Tuning an antibody Fv against archaeal ribosomal protein eS24

The binder covers a patch of eS24, a protein of the archaeal small ribosomal subunit, where a loop carrying a proline and two leucines lies between arginine-rich strands and the acidic end of a helix. No binding measurements inform what follows; the structures and the outcomes are all predictions.

Target sequence: MEIEVVSERNNPLLRRVELRIRVEHKGKKTPTRDEVREAIAKIKKVQKDRVIVDYLHSEFGWGVSRGYVKIYDTKKDALEIEEEHILIRNGLIEKKEG

Starting Fv: VH: QVQLVQSGAEVKKPGSSVKVSCKASGGSINRSLLSWVRQAPGQGLEWMGWIIPKRGKPNYAQKFQGRVIITADESSNTAYMELNSLKSEDTAVYYCAKAPDYDPKDRYYDGYLYLEIWGQGTMVTVSS VL: DIVLTQTPLSLPVSLGDQASISCRSSQSLDEYDEDELLHWYLQKPGQSPKLLIYKVSNRASGVPDRFSGSGSGTDFTLKISRVEAEDLGVYFCSQEDNNPRLTFGAGTKLELK

Co-folded model of the target and the binder:
Amino acid sequence: MEIEVVSERNNPLLRRVELRIRVEHKGKKTPTRDEVREAIAKIKKVQKDRVIVDYLHSEFGWGVSRGYVKIYDTKKDALEIEEEHILIRNGLIEKKEG
Amino acid sequence: QVQLVQSGAEVKKPGSSVKVSCKASGGSINRSLLSWVRQAPGQGLEWMGWIIPKRGKPNYAQKFQGRVIITADESSNTAYMELNSLKSEDTAVYYCAKAPDYDPKDRYYDGYLYLEIWGQGTMVTVSS
Amino acid sequence: DIVLTQTPLSLPVSLGDQASISCRSSQSLDEYDEDELLHWYLQKPGQSPKLLIYKVSNRASGVPDRFSGSGSGTDFTLKISRVEAEDLGVYFCSQEDNNPRLTFGAGTKLELK
């Protein structure tokens, strides 16, 4: 898969950088959040546990997706600031058994 | 309610410096972002820079880079803007203003810089 | 840098009129599901500016519902459905970029005919 960072916005009050991304995955299904987190962590040279995928949506059917990615200053900042359901979907915390 | 109270009017000569204070009451500046904005007589608003007092690192408008120093003192709940090498064109009202306080428990908190609360303004006159 | 152009620079009205103020940005603020960070302030004579509208269309606390904001991309509008005496003053649009840094339009003076 190939990732293009379409925009990058600094949010100092929320202690994060906010990315809009375009993911090209020609002939394959939409990548998982974890795959995108690993790729972005490599591109930005940051620890993977600082990288949160908010959403990842298909665009024009197969082959292209758009995403919203947050890179917090630290994992602690992500855990403090980010919504619980987003943290669960990104594997930073576990959903309570129920 | 948070209120921002600024220091009094100043008359300065060209080439000198001015330091304007902005004291918060009714709340702490520690989770605030404070901006400095000026307005020359009969003119519009011009952003100068911001600071997050807890983090201590300011961000300056390019026009003022090298001439403006923005600081904050958490213990006195006060922010400061210092403008050096004053010229007659620096005659203006100087405002401090703050964005909404950081609140991680408010799901609608967006961290953006719309200036919610403004100080009363400080007139700085630069004349020979 | 993004430049905001307000029109008109002066808007004479009678009380009770509908008023419309335009703000045009030099670059589109509408990017791929991003919030459009265009804000409006009112400065009454002799007073500090006050926040009126944030993020295009959200009224600040205490702002009457006769004020509405709209627009997208490069074109944004502030409307006042029925101008009252307390609405007179200078209206500024403002935006924040991705750094973030702030810029302001030149202002639109709402004044009596």
């Amino acid at each position: 898969m190939e990732i293009e960072v379409v925009s990058e916005r600094n949010n100092p009050l929320l202690r994060r950088v906010e990315l809009r991304i375009r993911v090209e995955h020609k002939g394959k299904k939409t990548p998982t959040r974890d795959e995108v987190r690993e790729a972005i962590a490599k591109i930005k040279k940051v620890q993977k546990d600082r990288v949160i995928v908010d959403y990842l949506h298909s665009e024009f059917g197969w082959g292209v997706s758009r995403g919203y990615v947050k890179i917090y200053d630290t994992k602690k900042d992500a855990l403090e600031i980010e919504e619980e359901h987003i943290l669960i979907r990104n594997g930073l915390i576990e959903k309570k058994e129920g | 309610q948070v209120q921002l109270v600024q220091s009094g009017a100043e008359v300065k000569k060209p080439g000198s410096s001015v330091k304007v204070s902005c004291k918060a009451s009714g709340g702490s500046i520690n989770r605030s972002l404070l901006s400095w904005v000026r307005q020359a007589p009969g003119q519009g608003l011009e952003w100068m820079g911001w600071i997050i007092p807890k983090r201590g690192k300011p961000n300056y408008a390019q026009k003022f880079q090298g001439r403006v120093i923005i600081t904050a003192d958490e213990s006195s709940n006060t922010a400061y803007m210092e403008l050096n090498s004053l010229k007659s064109e620096d005659t203006a009202v100087y405002y401090c203003a703050k964005a909404p306080d950081y609140d991680p428990k408010d799901r609608y908190y967006d961290g953006y810089l719309y200036l919610e609360i403004w100080g009363q303004g400080t007139m700085v006159t630069v004349s020979s | 840098d993004i430049v905001l152009t307000q029109t008109p620079l002066s808007l004479p009205v009678s009380l009770g009129d509908q008023a419309s103020i335009s703000c045009r940005s030099s670059q589109s603020l509408d990017e791929y599901d991003e919030d459009e960070l265009l804000h409006w302030y009112l400065q009454k004579p002799g007073q500090s500016p006050k926040l009126l509208i944030y993020k295009v269309s959200n009224r600040a606390s205490g702002v009457p519902d006769r004020f509405s904001g709209s627009g997208s991309g490069t074109d944004f509008t502030l409307k006042i459905s029925r101008v009252e005496a307390e609405d007179l003053g200078v209206y500024f649009c403002s935006q924040e970029d991705n750094n973030p840094r702030l810029t302001f339009g030149a202002g639109t003076k709402l004044e009596l005919k």

Binder residues carry the label VH or VL and are numbered sequentially along each chain; residues without these labels belong to the target. At the start, VH surrounds the hydrophobic loop of P12, L13 and L14, while VL offers acidic side chains to R9 and R66 and backbone hydrogen bonds to N10. Each mutant is built on and compared with the current lead, the best design so far.

1. VH L33→Y changes a CDR-H1 leucine resting against L13, and VH R55→Y changes a CDR-H2 arginine that forms a salt bridge with D73 but also lies against the positive R15. The mutant comes out ahead in the prediction and becomes the current lead. VH Y33 keeps the L13 contact and adds a hydrogen bond to its backbone, while VH Y55 hydrogen-bonds to R15. Elsewhere, VH D110 gains a salt bridge with R16. Both the added bonds and the relief of charge repulsion may help, though their shares cannot be separated.

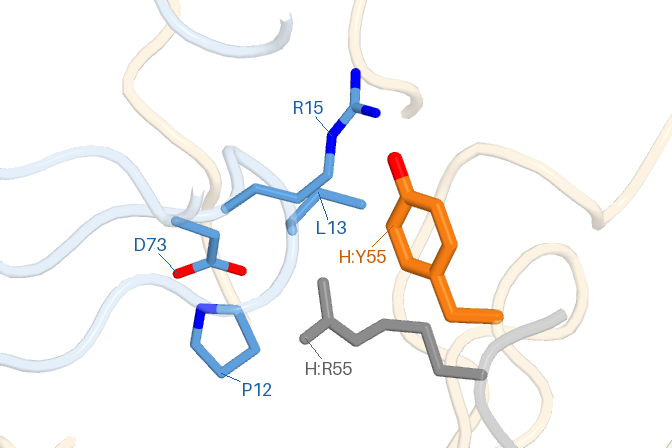
VH R55→Y beside target P12, L13, R15 and D73, with the old side chain gray, the new one orange and the target's residues blue. Dashes in these pictures mark polar contacts in a single prediction; the text counts only contacts that most of the models share.

2. VH R107→H replaces a CDR-H3 arginine that bonds to the backbone of I81 and E82. VL N98→W replaces a CDR-L3 asparagine that bonds to the backbone of E8 and N10 and touches R9. Predicted affinity is essentially unchanged, and the current lead stays. The histidine retains only contact with E83; the tryptophan loses the E8 bond but keeps the other contacts. The lost bonds therefore seem dispensable here, unless the changes offset each other.

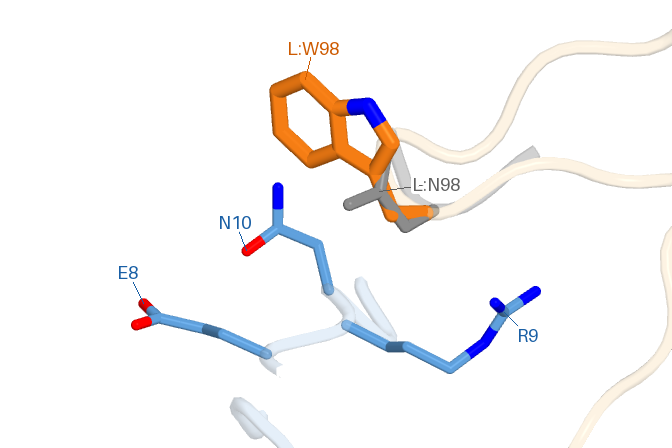
VL N98→W with target E8, R9 and N10.

3. VH S32→K, VH G111→A and VL L37→I alter residues that only graze the target, the first two near L13 and the last at R9. With them comes VH R107→Y, at the arginine bonded to the helix end. The modelled interface deteriorates sharply, and no reliable binding pose emerges. Larger side chains may crowd the hydrophobic loop, but there are no trustworthy contacts to check this against.

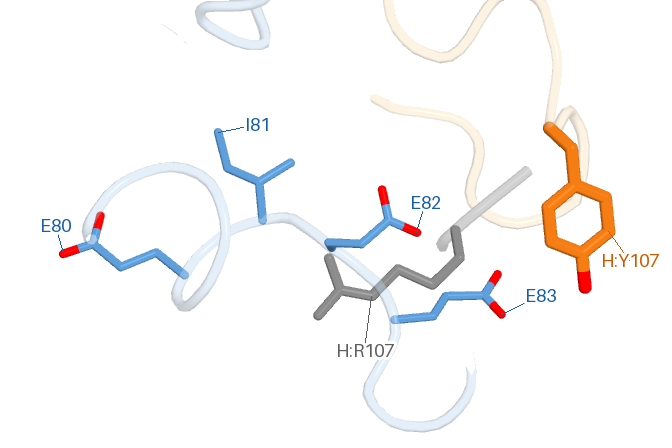
VH R107→Y, overlaid on the earlier design's pose, with target E80, I81, E82 and E83.

4. VH Y33→W enlarges the tyrosine bonded to the L13 backbone, and VH Y102→Q replaces a ring lying over L13 and L14. This mutant falls far behind in the prediction and cannot be placed on the target with confidence. Tryptophan lacks the hydroxyl and glutamine offers little hydrophobic surface, so the pair plausibly spoils the fit around the leucines.

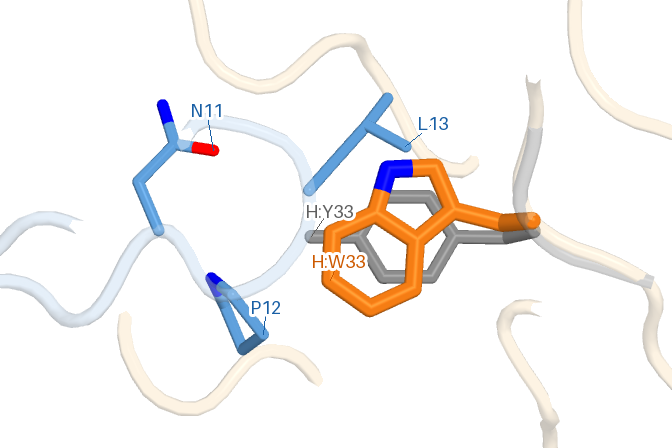
VH Y33→W, overlaid on the earlier design's pose, with target N11, P12 and L13.

5. VL D33→G removes an aspartate that pairs with R66 and bonds to target Y55, while VL E34→D shortens a glutamate contacting S7, R9 and R20. VH R31→K and VL D97→P alter marginal contacts with L13 and R9, respectively. Predicted affinity decreases greatly. VL G33 and VL D34 merely brush R20, VL P97 has no lasting contact, and VL N99 loses its backbone bond to N10. Lost charge pairing with the basic strands is a likely contributor, and proline may also distort CDR-L3.

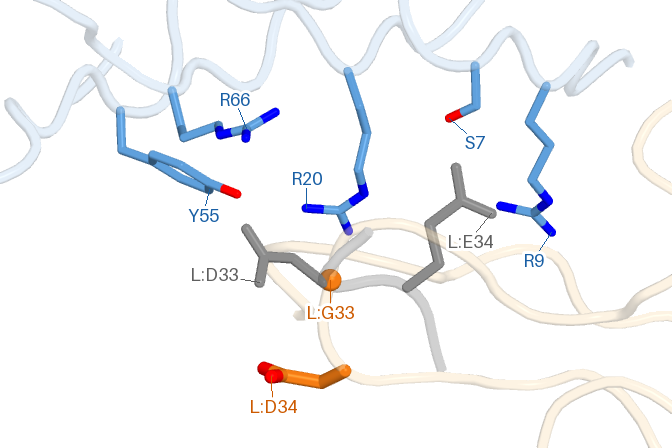
VL E34→D and VL D33→G with target S7, R9, R20, Y55 and R66.

6. VL D33→Y puts a ring in place of the aspartate paired with R66, and VL D97→S changes a residue at the fringe of R9. The prediction puts this mutant far behind, with no dependable pose. Both changes remove negative charge facing arginines, which suggests that this surface favors acidic partners, although the ring's bulk could also matter.

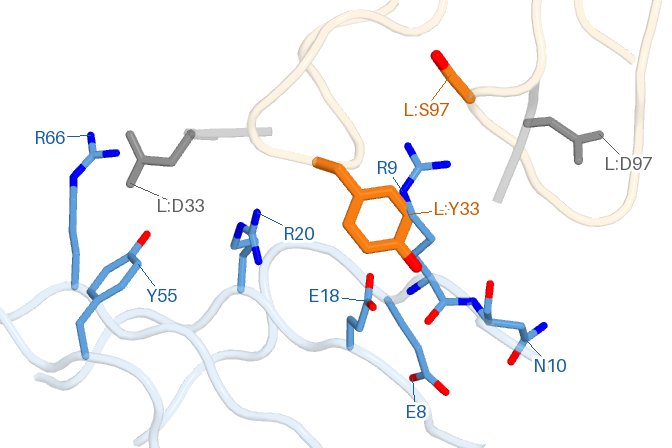
VL D33→Y and VL D97→S, overlaid on the earlier design's pose, with target residues including R9, R20, Y55 and R66.

7. VH S32→D, VH Y33→F, VH I52→V and VH Y102→F all alter residues around L13; the isoleucine also touches P12, and VH Y102 touches L14. The modelled interface deteriorates severely. Both phenylalanines stay against the loop, but VH F33 cannot bond to the L13 backbone and VH V52 no longer reaches P12. The VH D110 salt bridge and the bond from VL D33 to target Y55 also disappear. Small losses may add up here, perhaps compounded by a new charge beside a leucine.

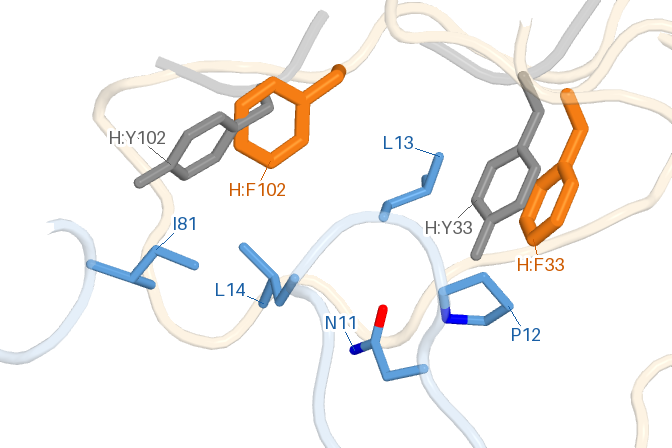
VH Y33→F and VH Y102→F with target N11, P12, L13, L14 and I81.

8. VH Y109→T trims a tyrosine that skims L13 and L14, and VL Y32→D replaces one lying against V6 and R66. The prediction is about level, so neither change is kept. The threonine has no stable contact and the aspartate only grazes R20. Neither tyrosine appears essential in this setting.

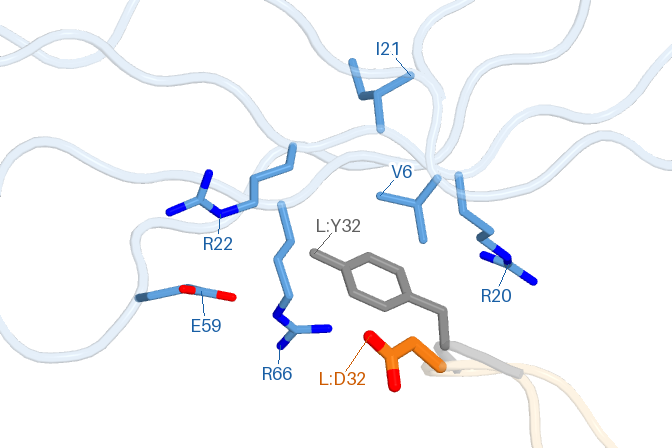
VL Y32→D with target residues including V6, R20, R22 and R66.

9. VH Y33→N and VH I52→V shrink residues that cradle L13. VH D110→K reverses the charge of the partner of R16, and VL E96→P changes a residue in faint contact with R9. Predicted affinity decreases steeply, and the pose is too uncertain to read. A lysine facing R16 and a thinner cover over the loop are both plausible causes.

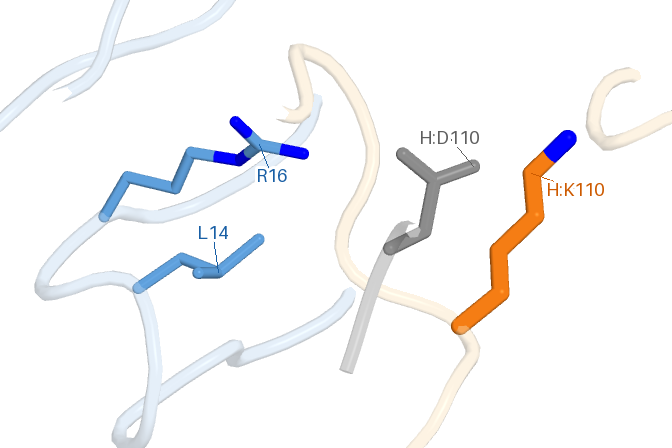
VH D110→K, overlaid on the earlier design's pose, with target L14 and R16.

10. VL Y32→F takes the hydroxyl off the ring touching V6 and R66, and VL L37→R replaces a leucine that just reaches R9. The modelled interface improves, and both changes pass into the current lead. VL F32 now lies against R9, while VL D33 loses its bond to target Y55. VL R37 brings a positive charge near R9, and VH D110 sits near the likewise negative E18. The relocated ring may outweigh these apparent costs, but the contacts do not fully explain the gain.

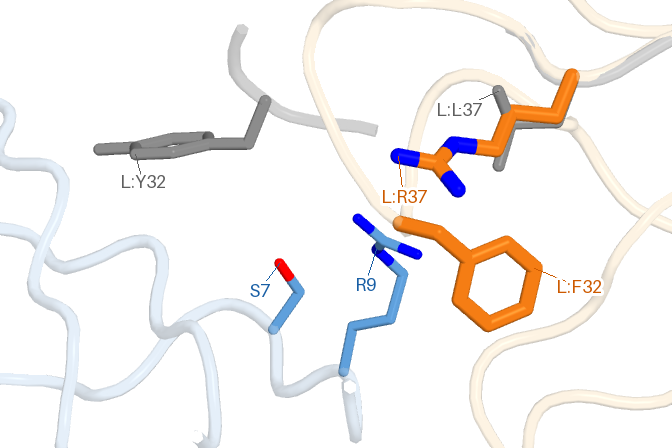
VL Y32→F and VL L37→R with target S7 and R9, the old binder overlaid on the new pose.

11. VH Y102→L replaces the ring on L14, and VL N98→I replaces the asparagine running along E8, R9 and N10. The mutant ends up far behind in the prediction. The leucine still touches L14, but VL I98 lacks the E8 bond, VH D110 loses its backbone bond to N11, and VH Y109 leaves L13. Since mutant 2 loses the E8 bond without evident cost, a disturbed CDR-H3 or the branched shape of isoleucine is the likelier explanation.

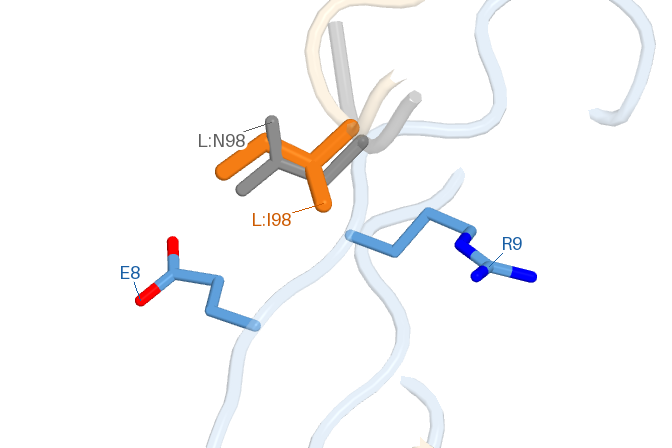
VL N98→I with target E8 and R9.

12. VH I52→L reshapes a side chain touching P12 and L13. VH D110→P replaces the aspartate that pairs with R16, lies near E18 and bonds through its backbone to N11. Predicted affinity decreases. The leucine keeps the loop contacts and the proline keeps the N11 bond, but the R16 salt bridge is gone. VH R107 now engages D54 and approaches the positive R89, suggesting that proline rearranges CDR-H3 as well as removing a charge.

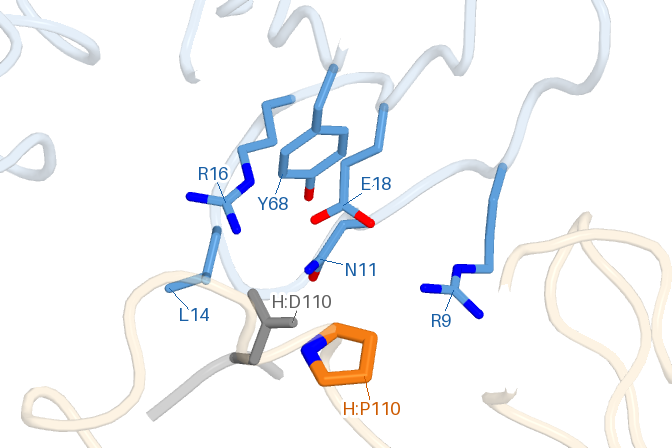
VH D110→P with target residues including N11, L14, R16 and E18.

13. VH D101→P, VH E116→D and VL N58→K alter residues with no persistent target contact, while VL E34→G removes a glutamate that, in the current lead, bonds to target Y55. Predicted affinity increases, and all four changes are carried forward. None of the new residues holds onto the target. However, VH R107 gains bonds to the backbone of L79, E80 and E82, and VH D110 is no longer close to E18. The benefit is probably indirect: proline and glycine alter the shapes a loop can take, and arginine suits the exposed carbonyls at a helix end.

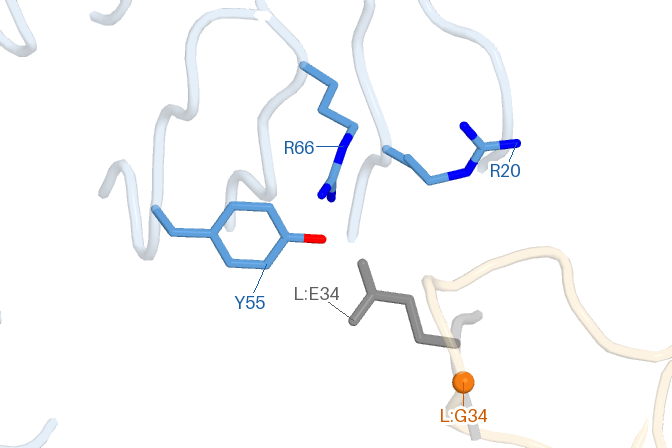
VL E34→G with target R20, Y55 and R66.

14. VH Y108→V and VH Y109→N remove rings that touch E83 and L13, respectively; VH K54→I and VL K58→N alter residues without a regular target partner. The modelled interface is about as good as before, and the current lead is retained. Of the new residues, only VH N109 even grazes the target. The R16 salt bridge and some VL F32 contacts are lost, possibly balanced by new bonds from VL E31 to S7 and R20 and from the VH G111 backbone to R9.

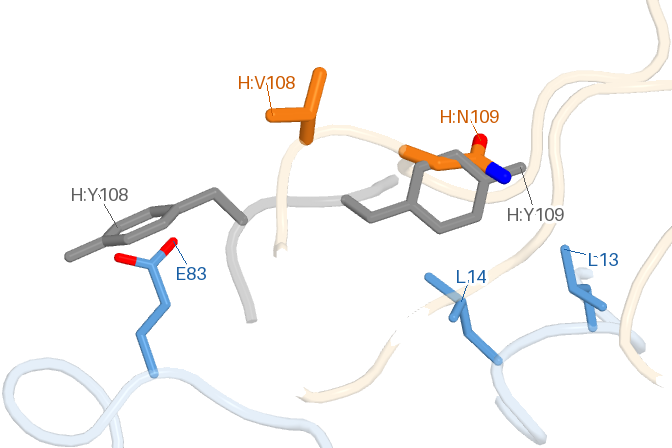
VH Y109→N and VH Y108→V with target L13, L14 and E83.

15. VH D110→W replaces the acidic partner of R16, and VL N98→H replaces the asparagine beside E8, R9 and N10. This pair comes out behind in the prediction. The histidine preserves those contacts and adds a bond to R9. The tryptophan keeps the N11 backbone bond but cannot form the salt bridge, while VH R107 lets go of L79 and E82, and VH Y108 of E83. The pattern hints that the bulky tryptophan displaces CDR-H3, though neither change is tested alone.

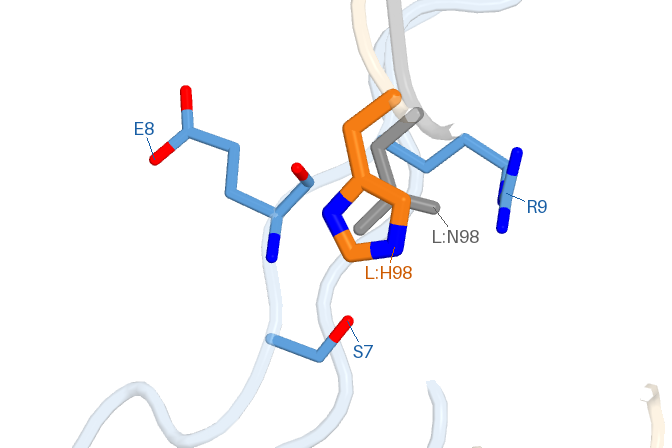
VL N98→H with target S7, E8 and R9.

16. VH Y33→F and VH R107→S alter the side chains bonded to the target backbone at L13 and at the helix end. VL D35→N neutralizes a salt-bridge partner of R9, and VL N99→D changes a residue whose backbone bonds to N10. The modelled interface deteriorates. VL D99 keeps its bond, but VH F33 rests on P12 and L13 without one, VH S107 only brushes E83, and VL N35 disengages. These polar losses probably outweigh a new salt bridge from VL E31 to R20.

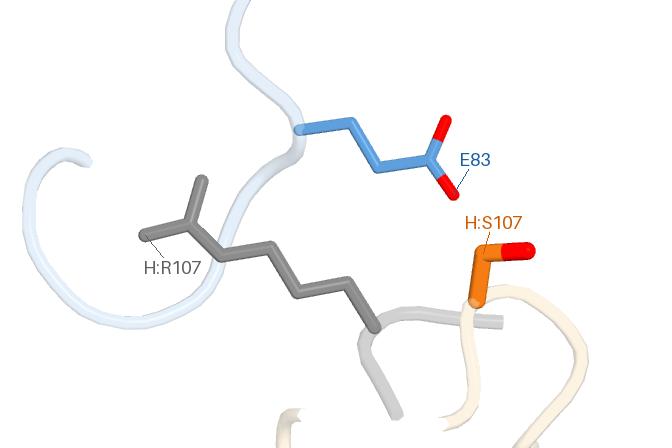
VH R107→S with target E83, the old binder overlaid on the new pose.

The best design overall is mutant 13, which comes out far ahead of the start in the prediction. It carries VH L33→Y, VH R55→Y, VH D101→P and VH E116→D, together with VL Y32→F, VL E34→G, VL L37→R and VL N58→K, and its interface is modelled with confidence.

Final Fv: VH: QVQLVQSGAEVKKPGSSVKVSCKASGGSINRSYLSWVRQAPGQGLEWMGWIIPKYGKPNYAQKFQGRVIITADESSNTAYMELNSLKSEDTAVYYCAKAPPYDPKDRYYDGYLYLDIWGQGTMVTVSS VL: DIVLTQTPLSLPVSLGDQASISCRSSQSLDEFDGDERLHWYLQKPGQSPKLLIYKVSKRASGVPDRFSGSGSGTDFTLKISRVEAEDLGVYFCSQEDNNPRLTFGAGTKLELK

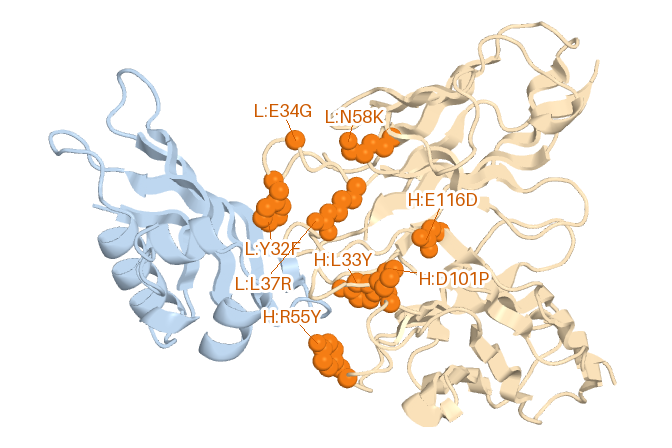
The whole final complex, with the target pale blue, the binder pale orange and the side chains that differ from the start as orange spheres.

The predictions favor a close, largely aromatic cover over P12, L13 and L14, supplied by VH Y33, VH W50, VH I52, VH Y55 and VH Y102. Tyrosine suits VH position 33 because it both touches L13 and bonds to its backbone, and a neutral ring at VH position 55 can lie against R15 without repulsion. In CDR-H3, the favored arrangement has a small acidic residue, VH D110, facing R16, and VH R107 reaching the helix end, although histidine there is tolerated in one combination.

On the strands, the predictions favor acids at VL D33 and VL D35 to meet R66 and R9, a hydrophobic ring at VL F32 lying across the surface from S7 to Y68, and backbone bonds from VL N98 and VL N99 to N10. VH Y108 and VH Y109 appear more negotiable, and positions outside the contact surface are worth varying.

The changes to avoid are replacements of VH Y33, VH I52, VH Y102, VH D110 or VL D33, even conservative ones. Every mutant that removes one of these falls behind in the prediction, though always in company with other changes, so the importance of each remains an inference.